# Fitting a nanobody to an Ecp2 effector domain

How do you grip a surface where aromatic rings sit beside polar and acidic loops? Burying a ring can pay well, but every polar group stripped of water needs a new partner. That is the problem posed by our target, an Ecp2 effector protein domain-containing protein from Xylariales. Every structure and outcome here is a computed prediction, untested at the bench.

Here is the target: MRFVVSTLPAIALFSKLAIAQDDQWGIWFFSDGCHDTNGYSGTPGDKDKVLTCMPAQTSDPDGNEVPGPYTNIVTSNFESLGMKATLWNDTVCRELITTIDTDGCQVVPANNQIQAFNIGPK

And here is our starting nanobody: QVQLVESGGGLVQAGGSLRLSCAASGSILSFLNMGWYRQAPGKERELVAAINIVIDETYYADSVKGRFTISRDNAKNTVYLQMNSLKPEDTAVYYCAANLKYRPNTYWGQGTQVTVSS

Modelled complex:
Amino acid sequence: MRFVVSTLPAIALFSKLAIAQDDQWGIWFFSDGCHDTNGYSGTPGDKDKVLTCMPAQTSDPDGNEVPGPYTNIVTSNFESLGMKATLWNDTVCRELITTIDTDGCQVVPANNQIQAFNIGPK
Amino acid sequence: QVQLVESGGGLVQAGGSLRLSCAASGSILSFLNMGWYRQAPGKERELVAAINIVIDETYYADSVKGRFTISRDNAKNTVYLQMNSLKPEDTAVYYCAANLKYRPNTYWGQGTQVTVSS
């Protein structure tokens, strides 16, 4: 993390203010609410990173893949970075479930199983 | 490498209270989840309470709802478990654990004994 440091002879507390912003979005898939310890997701990204038709996967704390169905999704920094996720019912990204462009704990609409997803700008 | 250090365990009478602390050696904002697990002799380790660091949501096992409260202090990189109305069945070794946001890594503390006498 880098920031431009101006000379502040009094208090340099401001050297940490801009760092509180997270310049990376994240997305995580969960099987039992948004508290499941099996919530590891794939690669995070900045506003320029685009993912196209990526498999929706998660891992348990030991690193083993946990199969779906995934019932919940956590998104972070989508609103601030102008990102959206597109969720698909199939592995070749033809059957749309929904799009998500907000942050927080999301619920997968009934009768759907997330198989793949895209990440890109709104 | 993150280290987690638990403290605050001990012997307490039924109906009493204890507060466990879990201090992380680095920023807890690097975690997806932090939580408390417990393991009684002859039983499997079970999740007691957790906090999702990313969305600031808490979870409690049914056996502890209304009695235990998980909280955090980001400035001290510490998570707490306030345990009230303790029962003998709460007797266990309590472990702090934390999952990284972007890798399938879990860090575990060494554990702290909680013993609730009747």

We number each chain sequentially, without an antibody scheme, and call the nanobody's binding loops CDR1, CDR2 and CDR3. Each round mutates the current lead, our best design so far. At the outset, that design has no reliable predicted position on the target.

## CDR3 and CDR1

We begin with V54H in CDR2 and K101E in CDR3. Once they are introduced, the predicted interaction weakens. One puts a polar ring in place of a small hydrophobe, and the other reverses a charge. Neither design docks convincingly, so contacts offer no explanation, and we keep the start.

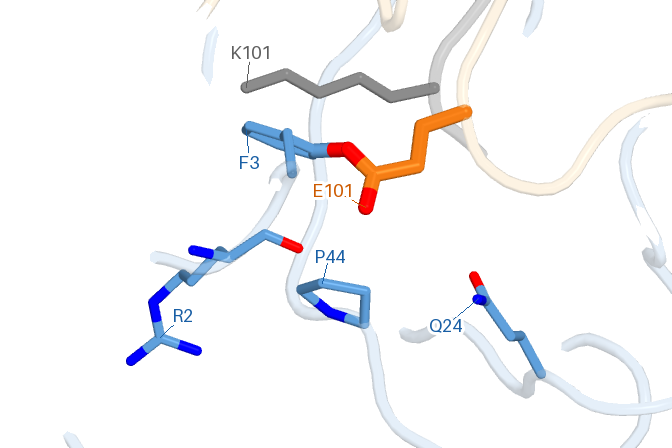
K101E near target Arg2, Phe3, Gln24 and Pro44, with the old binder laid onto the new pose, the old side chain gray, the new one orange and the target blue. These views use one predicted model apiece and draw its polar contacts as dashes; a bond that most other predictions lack is treated as absent in the text.

Round two, N105G in CDR3, makes the nanobody bind better in the prediction, and becomes the current lead. We now have a credible pose, with binder Gly105 grazing target Pro61. So faint a contact hardly explains the gain; perhaps losing the asparagine lets the loop settle.

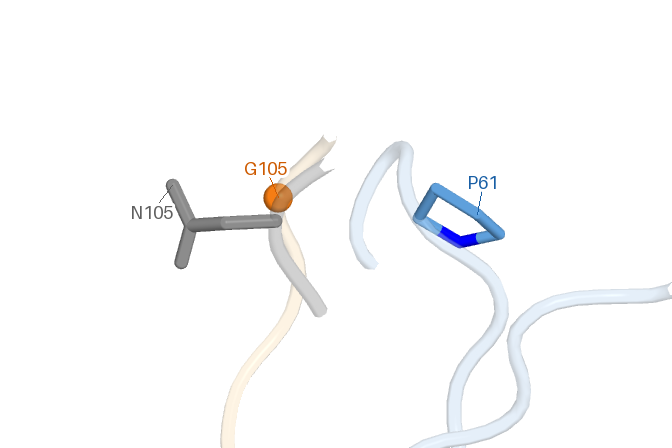
N105G beside target Pro61.

Upon N33V in CDR1, the complex is predicted to form more readily. Binder Asn33 made a hydrogen bond to the backbone of target Asp36, whereas valine nestles against target Phe30, His35, Asp36 and Thr37. The pose shifts too: binder Ile55 reaches target Cys105, and binder Asn99 and Thr106 engage target Thr37, while binder Tyr102 leaves target Thr43. A nonpolar fit seems worth more here than the hydrogen bond, and we carry Val33 forward.

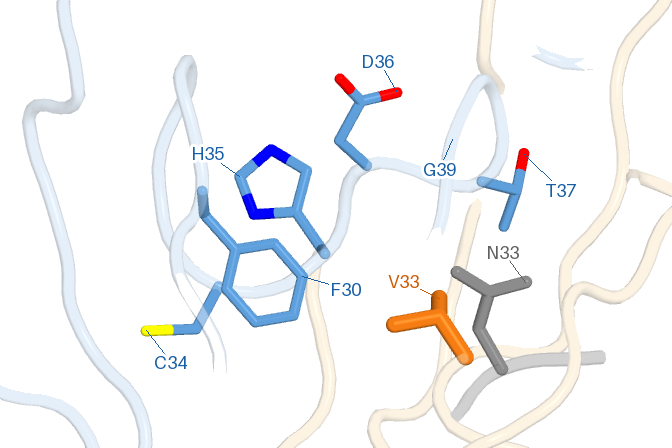
N33V among target Phe30, Cys34, His35, Asp36, Thr37 and Gly39.

Round four pairs K101L with G105P. Against the current lead, this variant ranks far lower for predicted binding, and we drop it. Binder Lys101 lay against target Trp28 and bonded to it through the backbone; now no dependable pose remains. Leucine may fit that ring poorly, or proline may constrain the loop, but we cannot separate them.

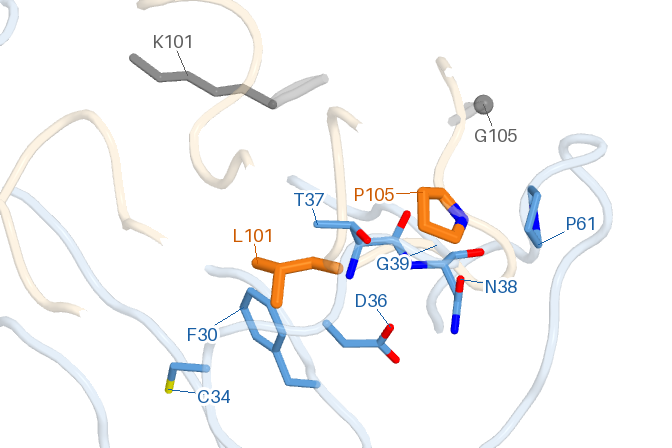
K101L and G105P laid onto the earlier pose, with target Phe30, Cys34, Asp36 through Gly39, and Pro61.

## Around the target's Trp28 and His35

With V54A and Y59R in CDR2, the binder is predicted to fall far short of the current lead. Binder Val54 rested on target Trp28, and binder Tyr59 on target His35. Shrinking one and swapping the other's ring for a flexible cation could each remove useful packing. The pose becomes uncertain, and we keep neither.

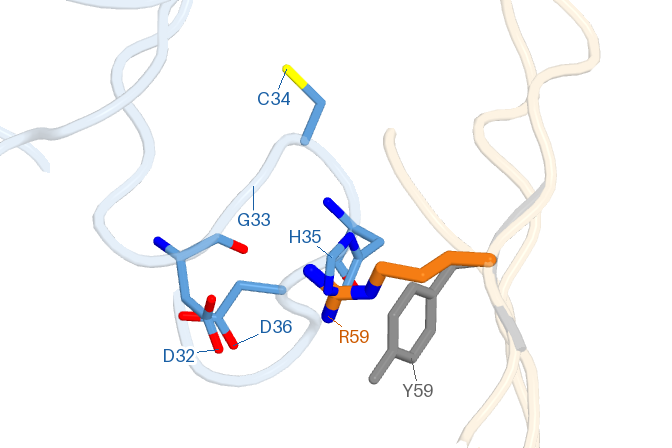
Y59R laid onto the earlier pose, near target Asp32 through Asp36.

Next come L29Y in CDR1 and A50Y in CDR2, and the nanobody is now expected to bind far less readily, with no clear docking position. Binder Leu29 had no steady contact, while binder Ala50 just brushed target His35. A tyrosine may overcrowd that spot, though either mutation could be responsible. The lead stands.

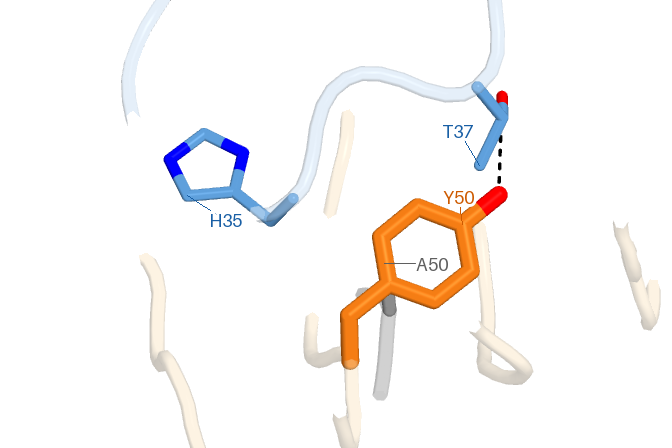
A50Y beside target His35 and Thr37.

Once L29F and Y102I are introduced, the predicted interaction stays about the same. Binder position 29 still makes no lasting contact. In CDR3, isoleucine gives up the tyrosine's hold on target Trp28, Gly42 and Pro44, while binder Leu47 picks up target His35. That might compensate, but the contacts do not really explain the tie. We keep the lead.

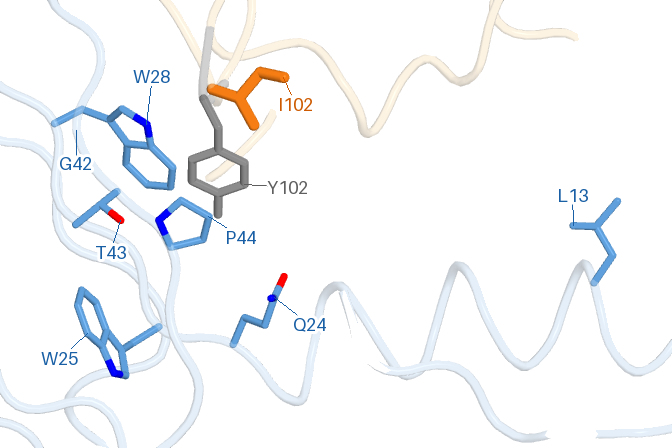
Y102I with target Leu13, Gln24, Trp25, Trp28, Gly42, Thr43 and Pro44.

Round eight, S30D with Y102F, improves predicted binding, and both go forward. Binder position 30, in CDR1, has no steady contact before or after. Binder Phe102 keeps the tyrosine's partners and adds target Gln24 and Thr43. Without its hydroxyl, the ring may sit more snugly, although we cannot exclude a contribution from the aspartate.

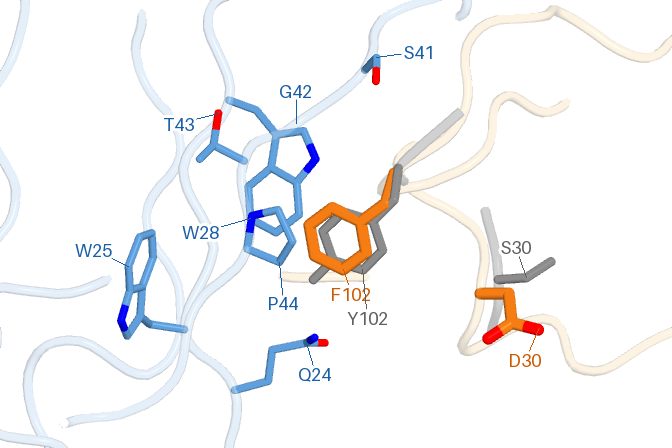
Y102F and S30D, with target Gln24, Trp25, Trp28 and Ser41 through Pro44.

## CDR2 and the target's strands

Upon I55T, the modelled complex forms far less readily, and its pose is no longer trustworthy. Binder Ile55 covered target Val74, Gly104 and Cys105, a largely nonpolar patch. Threonine is also branched, but it is smaller and carries a hydroxyl, so the patch probably needs the extra hydrocarbon. Isoleucine stays.

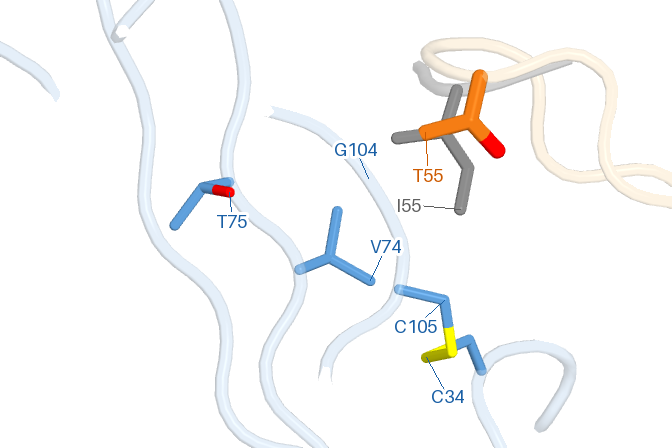
I55T laid onto the earlier pose, with target Cys34, Val74, Thr75, Gly104 and Cys105.

Compared with the current lead, V54L ranks far lower for predicted binding. Yet the binder's leucine still touches target Trp28, as valine did, and even adds target Ser76. Contacts alone do not explain this loss. I would infer that valine's compact, branched shape matters, and we retain it.

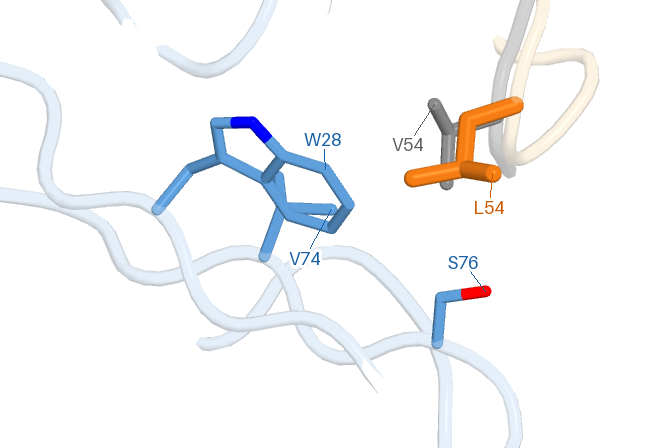
V54L beside target Trp28, Val74 and Ser76.

## Around the target's Tyr40

With L32I and G105Y in place, the binder is predicted to outperform the current lead, and replaces it. In CDR1, Ile32 keeps leucine's contacts with target Trp28 and Phe30 and adds target Tyr40. In CDR3, Tyr105 leans on target Pro61, which glycine only skimmed, and makes a backbone hydrogen bond to target Tyr40. So, now, do binder Leu100 and Arg103. At target Thr37, a hydrogen bond from binder Asn99 replaces those from binder Tyr37 and Thr106. Enclosing the target's tyrosine plausibly helps, but the credit belongs to the pair.

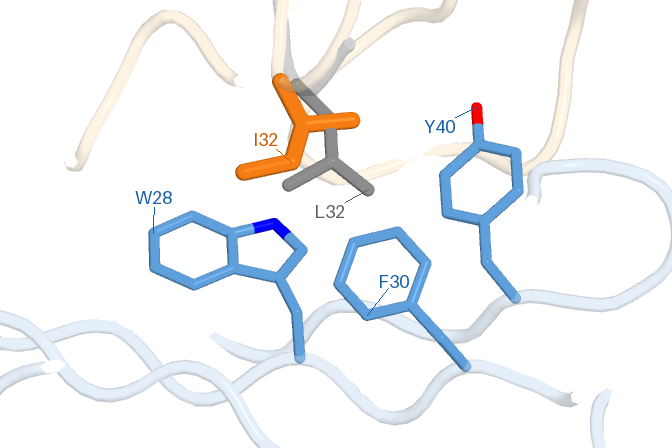
L32I with target Trp28, Phe30 and Tyr40.

Round twelve is N99G, and the nanobody is expected to bind much as before. Binder Asn99 bonded to target Thr37 and pressed against both it and target Tyr40; glycine scarcely reaches either. But binder Tyr37 and Thr106 regain their bonds to target Thr37, which suggests that these partners are interchangeable. The lead is unchanged.

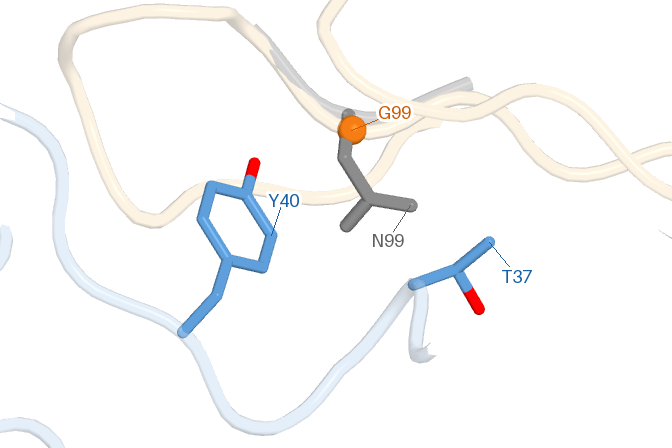
N99G beside target Thr37 and Tyr40.

Once L100N is introduced, the predicted interaction weakens, although this residue's backbone bond to target Tyr40 survives. Elsewhere, binder Phe102 loses target Gln24 and Trp28, and binder Tyr37 takes over from Asn99 at target Thr37. Binder Leu47 and Val54 gain target His35 and Val74, apparently without making up the difference. Leucine may help shape CDR3, and we keep it.

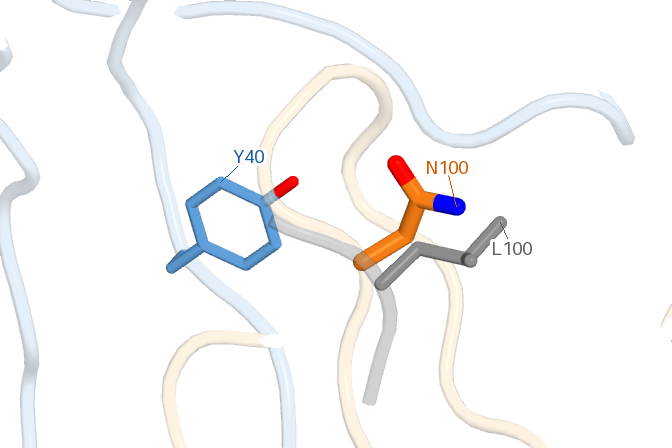
L100N beside target Tyr40.

L100R, at the same position, makes predicted binding worse. Again the backbone bond persists, and again target Thr37 swaps partners. This time binder Phe102 loses target Gln24, and binder Tyr105 loses its bond to target Tyr40. A neutral and a charged polar residue both disturb their neighbours, suggesting that the retained leucine supports the loop.

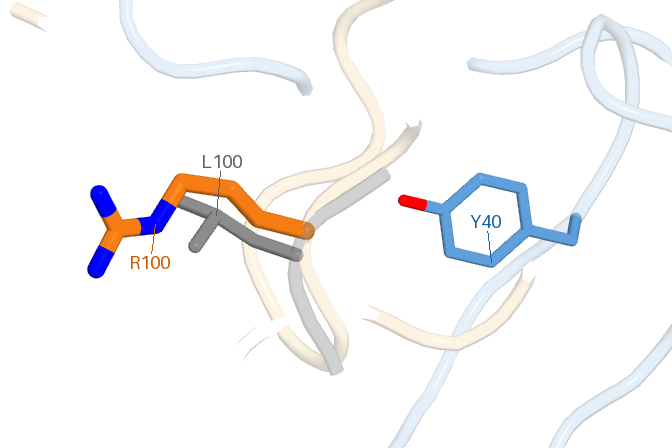
L100R beside target Tyr40.

## The two sides of the contact with target Trp28

Upon K101Y, the complex is predicted to form far less readily, and cannot be placed with confidence. Binder Lys101 offered target Trp28 a backbone bond and a slender, positively charged side chain, the kind that can lie favorably along an aromatic ring. Tyrosine lacks that charge and flexibility, as do leucine and, in charge, glutamate from our earlier pairs. Charge or shape could be the reason, and lysine stays.

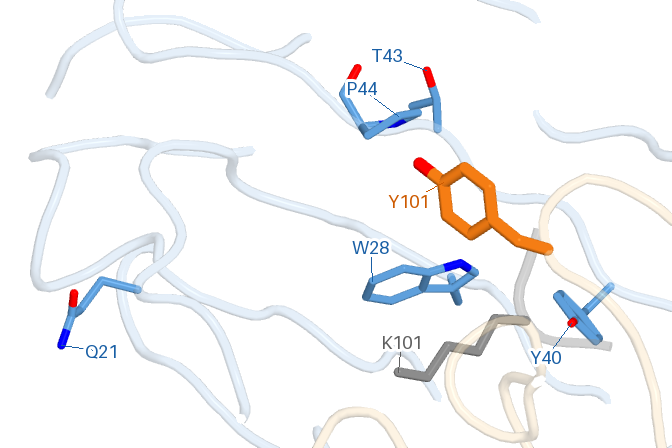
K101Y with target Gln21, Trp28, Tyr40, Thr43 and Pro44.

With V54T and E57Q in CDR2, the binder is predicted to trail the current lead badly, with no settled pose. Threonine mimics binder Val54 in shape but brings a hydroxyl toward target Trp28. Glutamine neutralizes binder Glu57, which only grazed target Cys105. I suspect the threonine, though the pair cannot prove it. We keep neither.

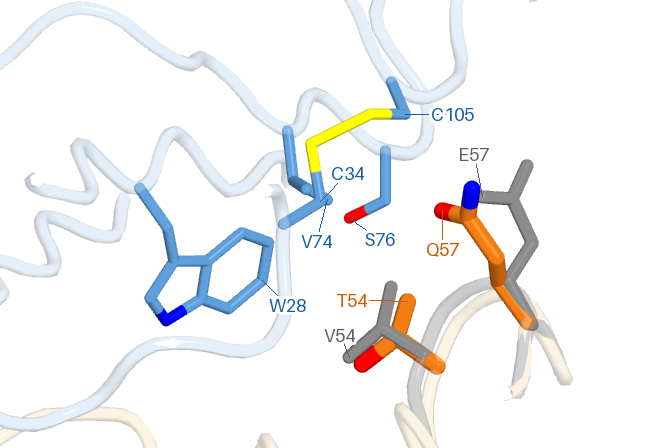
E57Q and V54T laid onto the earlier pose, with target Trp28, Cys34, Val74, Ser76 and Cys105.

## What this target asks of a binder

The best design comes from round eleven and carries S30D, L32I, N33V, Y102F and N105Y. It is predicted to bind far better than the start, with a confidently modelled interface.

Here is its sequence: QVQLVESGGGLVQAGGSLRLSCAASGSILDFIVMGWYRQAPGKERELVAAINIVIDETYYADSVKGRFTISRDNAKNTVYLQMNSLKPEDTAVYYCAANLKFRPYTYWGQGTQVTVSS

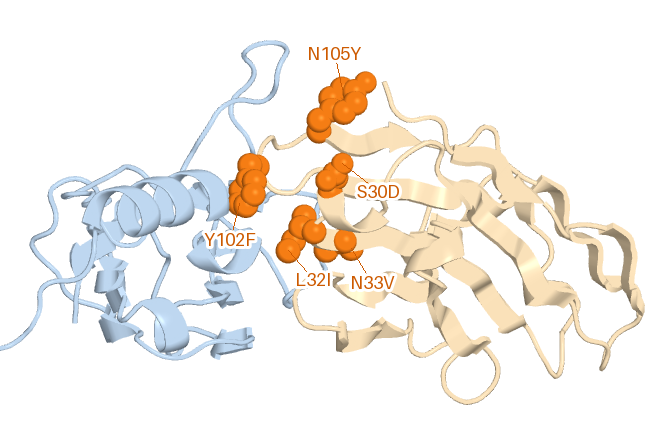
The whole final complex, with the target pale blue, the binder pale orange and side chains that differ from the start as orange spheres.

The predictions favor closely fitted hydrophobes against the target's Trp28, Phe30 and Tyr40: binder Ile32, Val33 and Val54, with Phe102 extending toward target Pro44. In CDR2, they favor Ile55 over target Val74 and Cys105, in an arrangement where binder Tyr59 meets target His35 and binder Asn52 bonds to the backbone of target Cys34.

In CDR3, they favor Lys101 along target Trp28, and backbone bonds from binder Leu100, Arg103 and Tyr105 to target Tyr40. Binder Pro104 rests on target Tyr40, Asp60 and Val66, and Tyr105 on target Pro61. Binder position 99 appears more forgiving.

What the predictions discourage is polarity at binder positions 55 and 100, a longer side chain at 54, and tyrosine at 101. On this surface, they favor the right shape over simply adding contacts.